Fitting a minibinder to a Rap1a immunity protein domain

A surface rich in glycine and small hydrophobic residues offers few obvious handholds. Glycine has no side chain to grip, and hydrocarbon groups form neither salt bridges nor conventional hydrogen bonds. This is the problem posed by a largely helical site on a Rap1a immunity protein domain-containing protein, the target here for a 63-residue minibinder. Every structure and effect described below is computed, not measured.

Target sequence: MKTWMAVGVVLAALQASGMVFADDGGDGVKFVKSCKGLLRYWDGKPSETDYDAGAMGYCVGVVHGVRGTLQILGGELKDDRLRVCLPDDYIEQAGVRAVVKYLDEHPEKLTSLVVSVTMLALRSSYPCK

Starting binder: LSLKEILFLIYFHFFNYMFNFIAEKDPDFAKDPEAQKKFRDDFLKDFKKDMPKNQKKIEKILN

This is the structural model for those sequences.
């Protein structure tokens, strides 16, 4: 059974990140797996299971939603905690790589909310100072 | 903006980008209005259910 059923993959990940039951390695584990599969897809090296549109959409959807919101808020609210400084040639693939790099470097964050981890990852890779 | 509004913006853009990405890669989903409606309804249900915990966790990380 594809976990995608397919809305279920995204919703389960969102639920686990916001729920008490994130103790099983939670949303972060599924999120990192989805993002690694998406990177293999973009790099032209997918395994058979990497053709999961739901998992790929979940990963890049989270990154896009966080990145876009941080840019809007950083430009208007001037809250330094929310600022990221993206290069002019930024594409969402770079953000997905930043998330995977951050979680590989911080495995203790695999139990955290995927939205919050993505904020941390983008700030780590694209600081403004 | 309140943290609730920030989270709404994040999840709004997250959903729209994810939805369009899937529809581009899965033709059966792209032409199935009932699957699309279920996808949207399930996403909204889980967003609302998880919002309070998301607010608390993000508050701790950002503050």
């Amino acid at each position: 059974m594809k976990t995608w059923m397919a809305v279920g993959v995204v919703l389960a990940a969102l639920q686990a990140s916001g729920m008490v039951f994130a103790d099983d390695g939670g949303d972060g584990v599924k999120f990192v797996k989805s993002c690694k599969g998406l990177l293999r897809y973009w790099d032209g090296k997918p395994s058979e299971t990497d053709y999961d549109a739901g998992a790929m959409g979940y990963c890049v959807g989270v990154v896009h939603g966080v990145r876009g919101t941080l840019q809007i808020l950083g430009g208007e609210l001037k809250d330094d905690r929310l600022r990221v400084c993206l290069p002019d040639d930024y594409i969402e693939q770079a953000g997905v790589r930043a998330v995977v790099k951050y979680l590989d470097e911080h495995p203790e964050k695999l139990t955290s909310l995927v939205v919050s981890v993505t904020m941390l990852a983008l700030r780590s890779s694209y600081p403004c100072k | 903006l309140s943290l609730k509004e920030i989270l709404f913006l994040i999840y709004f853009h997250f959903f729209n980008y994810m939805f369009n990405f899937i529809a581009e890669k899965d033709p059966d989903f792209a032409k199935d209005p009932e699957a699309q409606k279920k996808f949207r309804d399930d996403f909204l249900k889980d967003f609302k259910k998880d919002m309070p915990k998301n607010q608390k966790k993000i508050e701790k990380i950002l503050n």

In the starting model, the binder's first helix lays I10, F14, Y17, M18, F21 and I22 along a target helix bearing G54, G57, G61 and G65. The binder's third helix sets N54, K57, I58 and I61 against a second patch, made of target L113, M119 and L120. Each step applies one or more swaps to the binder and is compared with the current lead, initially this starting design.

Step 1 combines F21K and I22W, and the result is a far poorer predicted binder. Binder F21 covers target M56, G57 and V60, while I22 rests on target A53 and G54. The variant cannot be placed reliably on the target. A charge on a nonpolar patch and a bulky indole close to the backbone are both plausible causes.

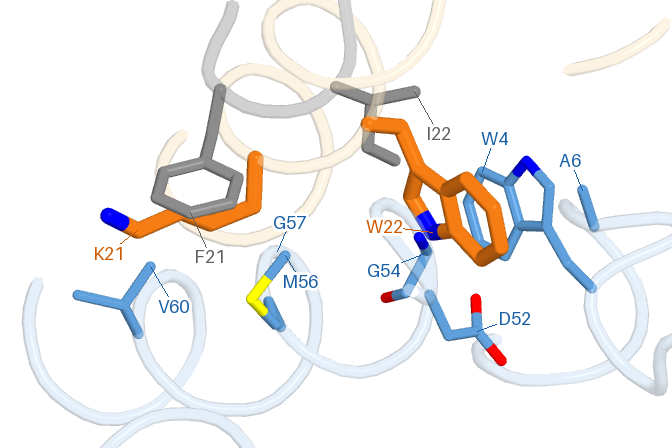
F21K and I22W laid onto the earlier pose near target G54, M56, G57 and V60, with old side chains gray, new ones orange and target residues blue. Here and below, any dashes link polar atoms that lie close in one sampled model; the description keeps to bonds found in a majority of the models.

Step 2 makes I22Y alone and comes out behind in the prediction. The tyrosine only grazes target A53 and gives up the contact with G54. The binder shifts, moving its I58 from target M119 to L113. The end of the first helix seems to suit a compact side chain better than a large ring.

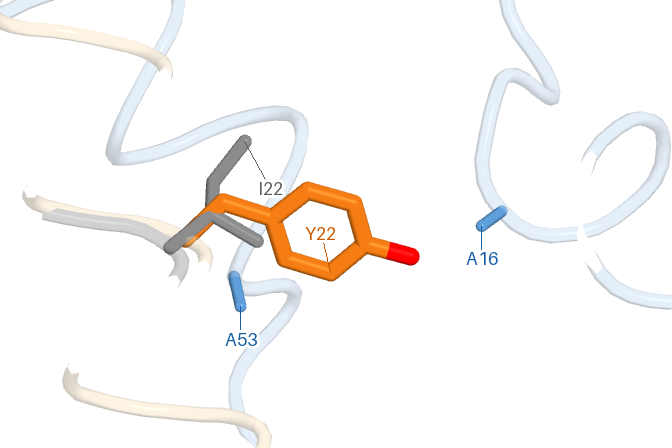
I22Y near target A16 and A53, with the old binder laid onto the new pose.

With M18L and L62K, step 3 falls far behind in the prediction. Binder M18 lies on target G57 and Y58, and L62 touches target L82 while its backbone hydrogen-bonds to target R81. No dependable arrangement emerges afterward. Branching at 18 may fit badly, or lysine may be unwelcome beside an arginine, but the effects cannot be separated.

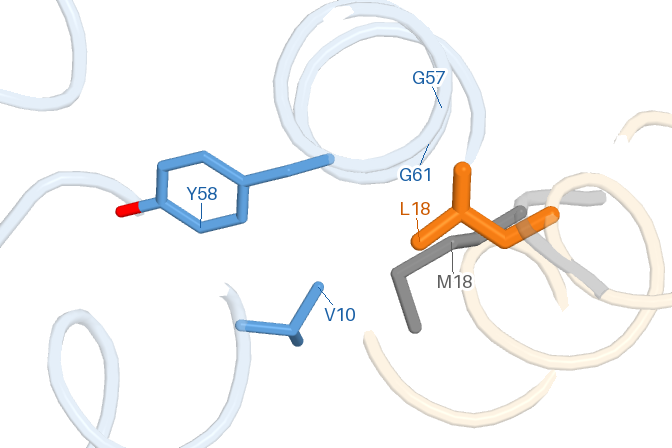
M18L laid onto the earlier pose beside target G57, Y58 and G61.

Step 4 brings Y11F, F14M and I58L together, giving a poorer predicted binder. Without its hydroxyl, binder residue 11 no longer stays on target V115. M14 still reaches target Y58, G61 and V62, and L58 still meets target M119, but binder N54 leaves target L113. A flexible methionine may cover a flat surface less well than a ring, although any of the swaps could contribute.

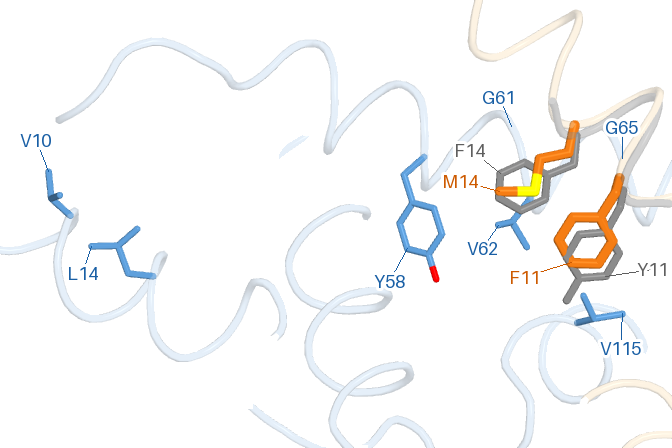
F14M and Y11F with target Y58, G61, V62 and V115.

In step 5, D42Y alone yields a far poorer predicted binder. D42, in the binder's third helix, touches target V7, away from the main site. With tyrosine, the complex has no well-defined geometry. Losing so peripheral a contact hardly explains this, and an effect on the binder's own fold is possible.

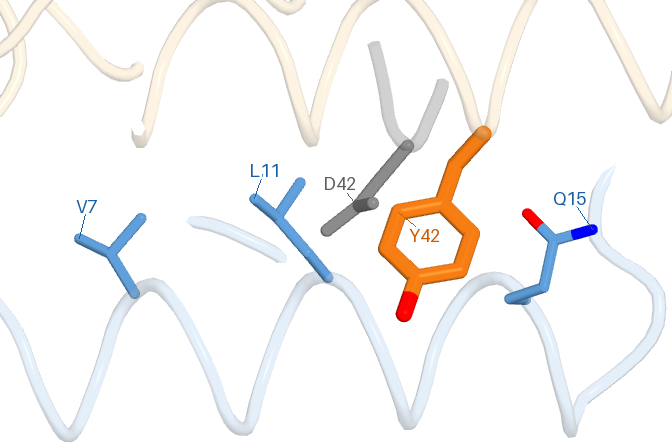
D42Y near target V7, L11 and Q15.

H13L, in step 6, leaves the prediction essentially level. Binder H13 only brushes target H64, G65 and T69. Leucine settles against target G68, and binder L9 picks up target I72. Extra nonpolar contact at this edge apparently adds little, and the starting design remains the current lead.

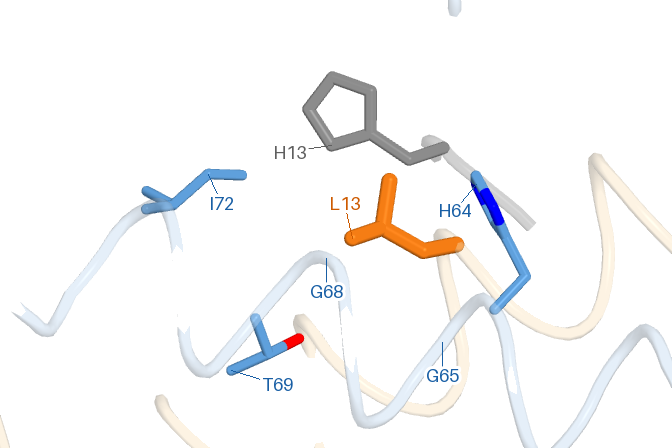
H13L among target H64, G65, G68, T69 and I72.

Step 7 introduces I61F, which comes out ahead in the prediction. Where isoleucine meets only target L120, phenylalanine spreads over S116, M119 and L120. As the binder shifts, its K53 forms a salt bridge with target D23 and its L62 leaves target L82. Broader coverage of the second patch is a likely source of the gain, and this variant becomes the current lead.

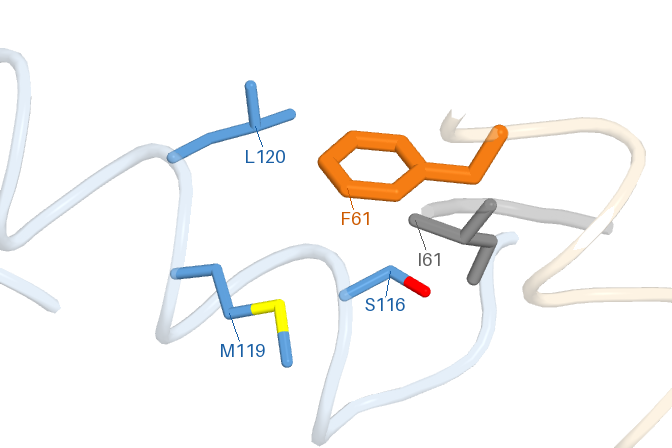
I61F against target S116, M119 and L120.

Step 8 pairs M18Q with K57E and ends about even in the prediction. Q18 stays on target G57 and Y58 and adds a hydrogen bond to the backbone of target G54. E57 hydrogen-bonds to target S116 and the backbone of target L113, but the salt bridges from binder K53 and K57 to target D23 disappear. These gains and losses may cancel, and neither swap is kept.

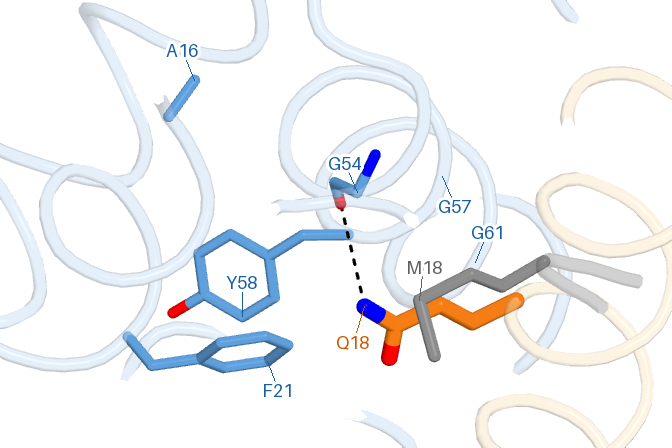
M18Q beside target G54, G57 and Y58.

F14L, D28I and D46M make up step 9, a far poorer predicted binder. L14 holds on to target G61 and V62 but loses target V20 and Y58, which the phenylalanine reaches. Binder residue 28 loses its faint contact with target M5, and residue 46 stays on the target's F21. Reduced coverage at 14 is a reasonable suspect, though the swaps also remove two negative charges from the binder.

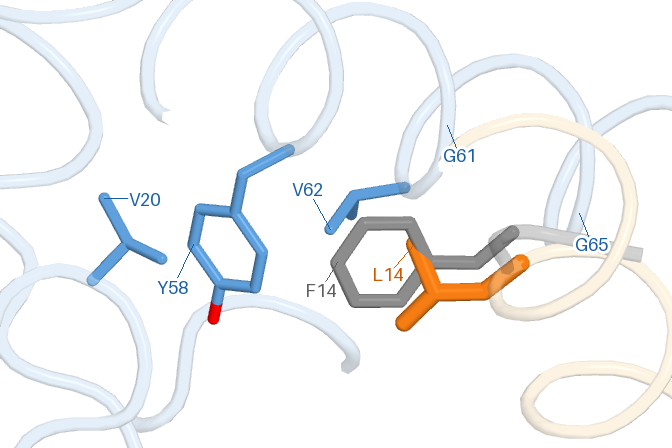
F14L with target V20, Y58, G61 and V62.

Step 10 tries I6A, K25R and F43Y, and lands far behind in the prediction. In the current lead, I6 lightly touches target T69, L73 and L82, K25 hydrogen-bonds to target Y41, and F43 lies on the target's F21. The variant's position is too uncertain to show new contacts. Even chemically conservative swaps alter reach and polarity, and none can be singled out here.

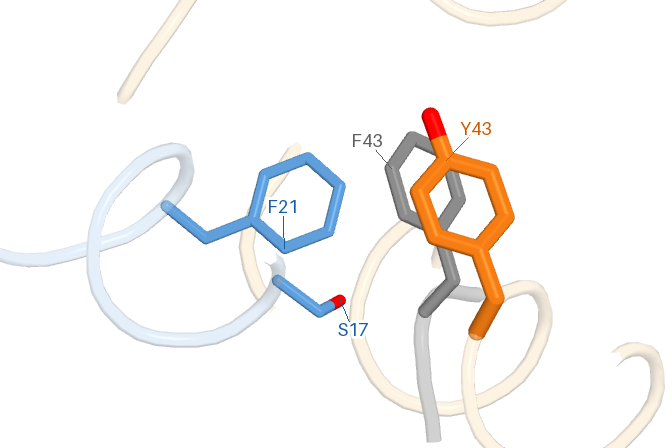
F43Y near target S17 and F21.

Step 11, with D28F, F61L and L62Q, also gives a far poorer predicted binder. The swaps put a ring at the marginal contact with target M5, shrink the side chain covering target S116, M119 and L120, and place an amide near target R81. No trustworthy binding mode remains, so the contacts cannot identify the cause.

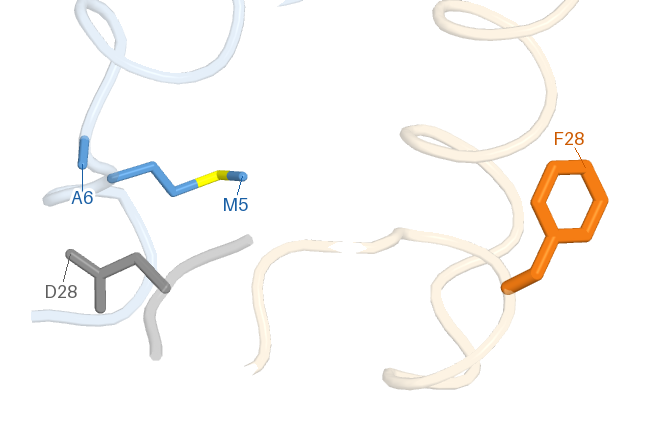
D28F laid onto the earlier pose near target M5 and A6.

Step 12 joins F14W to K57E and produces a better predicted binder. Tryptophan keeps target Y58, G61 and V62 and trades V20 for V114, so it bridges the glycine-rich helix and the second patch. E57 again hydrogen-bonds to target S116 and the backbone of L113, while binder K49 pairs with target D23. Since K57E brought no net gain alongside M18Q, the larger ring may matter most, but it is not tested alone. Both swaps enter the current lead.

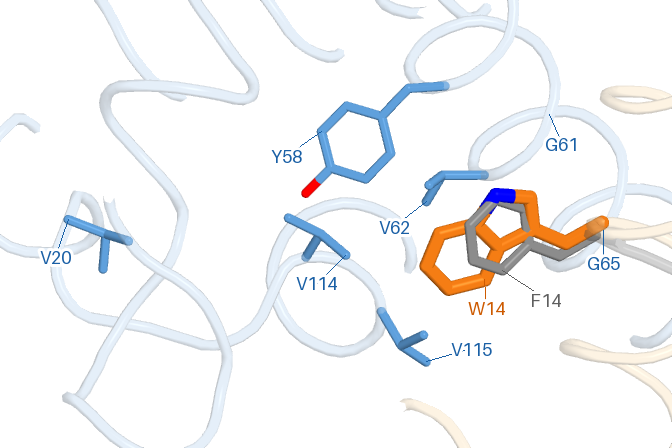
F14W with target Y58, G61, V62 and V114.

Reversing a charge with K49D in step 13 makes little difference to the prediction. The salt bridge to target D23 vanishes, and the aspartate finds no lasting partner. That ion pair probably contributes little, as is common where water competes for charged groups. The current lead keeps K49.

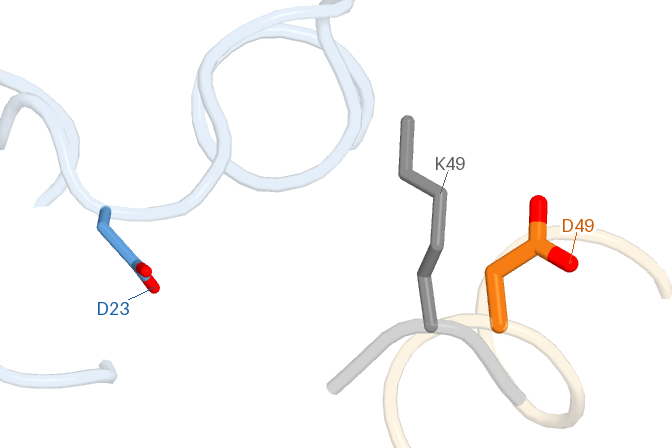
K49D near target D23.

Step 14 makes I58V, and predicted binding is about unchanged. Valine still meets target M119, which binder F61 also regains, while binder L9 leaves target T69 and the K49 salt bridge is lost. The shorter branched side chain seems sufficient but offers no advantage, so I58 stays.

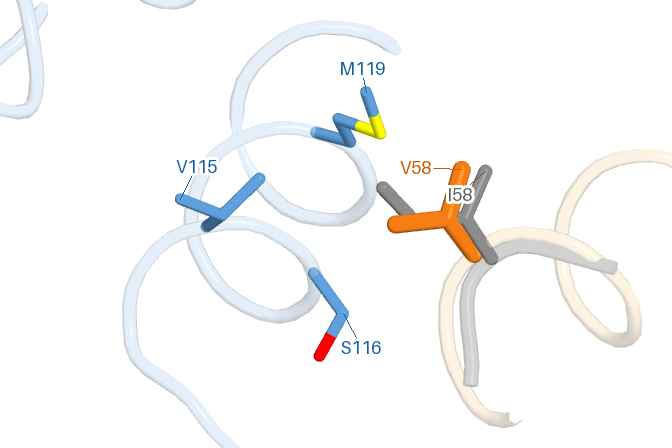
I58V beside target V115, S116 and M119.

In step 15, F29I, K49R and I58L come out far behind in the prediction. Binder residue 29 has no persistent target contact in either form. R49 leaves target D23 and hydrogen-bonds to target Y58, close to the like charge of target K30. L58 loses target M119, and binder I10 loses target G65, V66 and V115. This unseating of the first helix may explain the drop, whichever swap causes it.

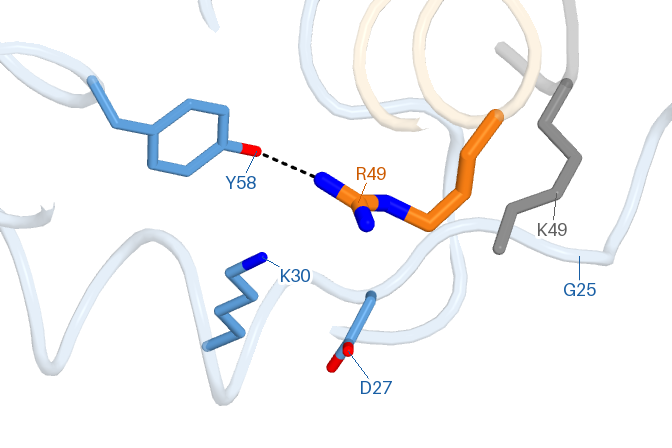
K49R near target D27, K30 and Y58, with the old binder laid onto the new pose.

Step 16 applies I10D and A35F, making a far poorer predicted binder. I10 nestles among target G65, V66, T69 and V115. Aspartate hydrogen-bonds to T69 and the backbone of V66 but gives up V115, and binder Y11 and W14 lose target V115 and V114, respectively. Residue 35 stays clear of the target. The likeliest reading is that the new bonds cannot repay the cost of taking a charge out of water and into a nonpolar hollow.

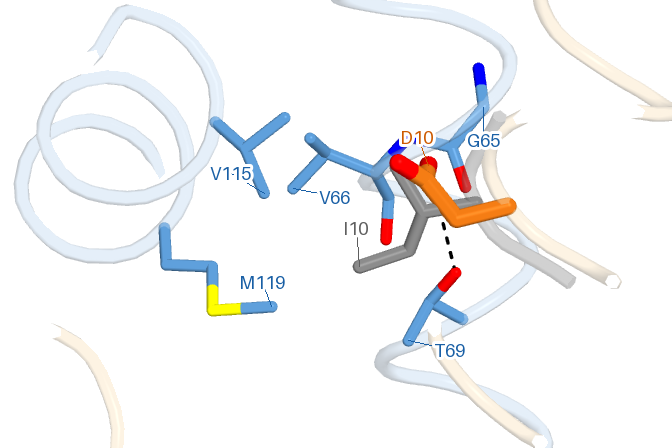
I10D among target G65, V66, T69 and V115.

M18Q, Q55L and F61I, combined in step 17, come out ahead in the prediction. Q18 occupies methionine's place on target G57 and Y58, and binder residue 55 makes no regular target contact before or after. In this lead F61 rests only on target L120, whereas the restored isoleucine reaches S116, M119 and L120, and its backbone hydrogen-bonds to target R123. As in step 7, the favored design covers more of this patch, which suggests that fit matters more than having a ring. No swap is isolated, and all three pass into the current lead.

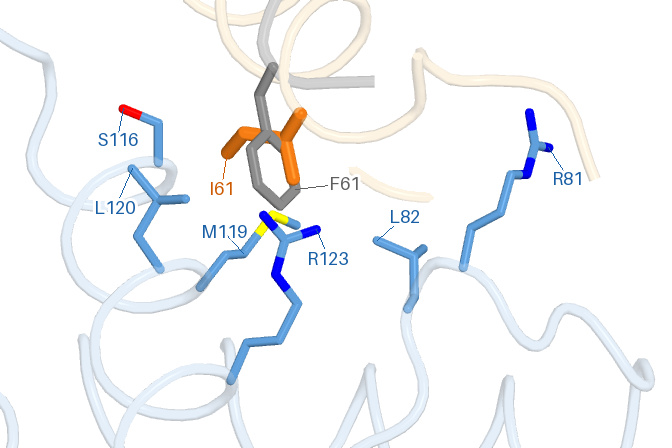
F61I with target S116, M119, L120 and R123.

Step 18 tests F21K, N54Q and E57Q and falls far behind in the prediction. Q57 preserves the glutamate's hydrogen bonds, and Q54 adds others to target S116 and the backbone of V115. K21, however, retains only target G57, uncovering M56 and V60, and binder K53 loses its bond to the backbone of target T111. F21K also appears in step 1, so suspicion falls on the lost ring, although that swap always comes with others.

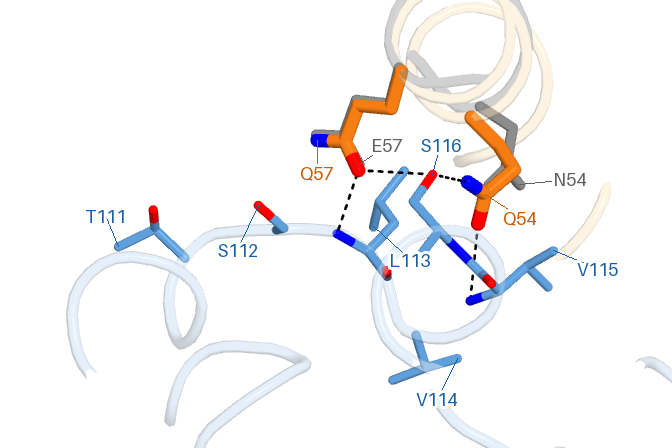
E57Q and N54Q near target S112, L113, V115 and S116, with the old binder laid onto the new pose.

I6S, in step 19, gives a poorer predicted binder. Isoleucine sits against target L73, while the short, polar serine only skims T69 and L73. Hydrophobic coverage appears to count even at this end of the first helix.

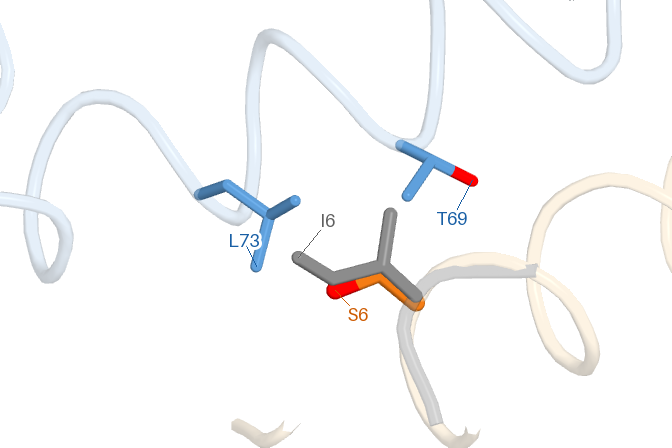
I6S near target T69 and L73, with the old binder laid onto the new pose.

The best design overall is the one from step 17. It differs from the start by F14W, M18Q, Q55L and K57E, with position 61 back at isoleucine. It is a far better predicted binder than the starting design, and its interface is modelled with confidence.

Final binder: LSLKEILFLIYFHWFNYQFNFIAEKDPDFAKDPEAQKKFRDDFLKDFKKDMPKNLKEIEKILN

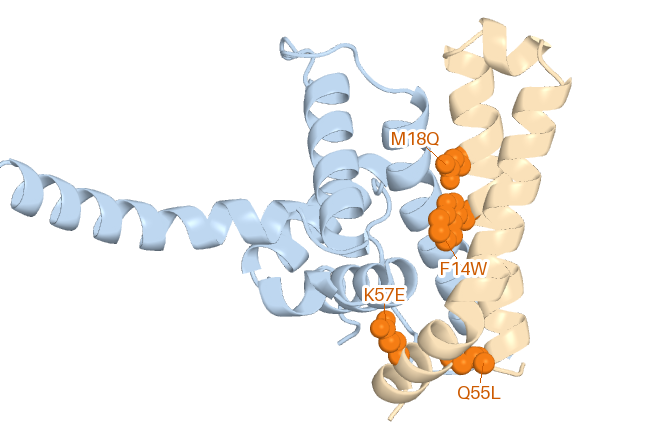
The final complex, with the target pale blue, the binder pale orange and side chains that differ from the start shown as orange spheres.

The predictions favor a binder whose first helix supplies the bulk that the target's glycines lack. That means a large aromatic at binder position 14 spanning target Y58, G61 and V114, rings at 17 and 21 over the target surface around V60, and isoleucine at 10 between target V66 and V115. Position 6 favors a hydrophobic side chain against target L73, position 22 suits isoleucine over tyrosine, and position 18 accepts methionine or glutamine.

On the third helix, the favored designs place a hydrogen-bond acceptor at 57 toward target S116 and the L113 backbone, isoleucine or valine at 58 against target M119, and a hydrophobic residue at 61 that covers both M119 and L120. The predictions argue against tyrosine at 22 or 42 and serine at 6. With less certainty, because the swaps come in groups, they also disfavor charges at 10 or 21, smaller side chains at 14 and polar ones at 62. Close nonpolar fit appears to count for more on this target than a salt bridge to its D23.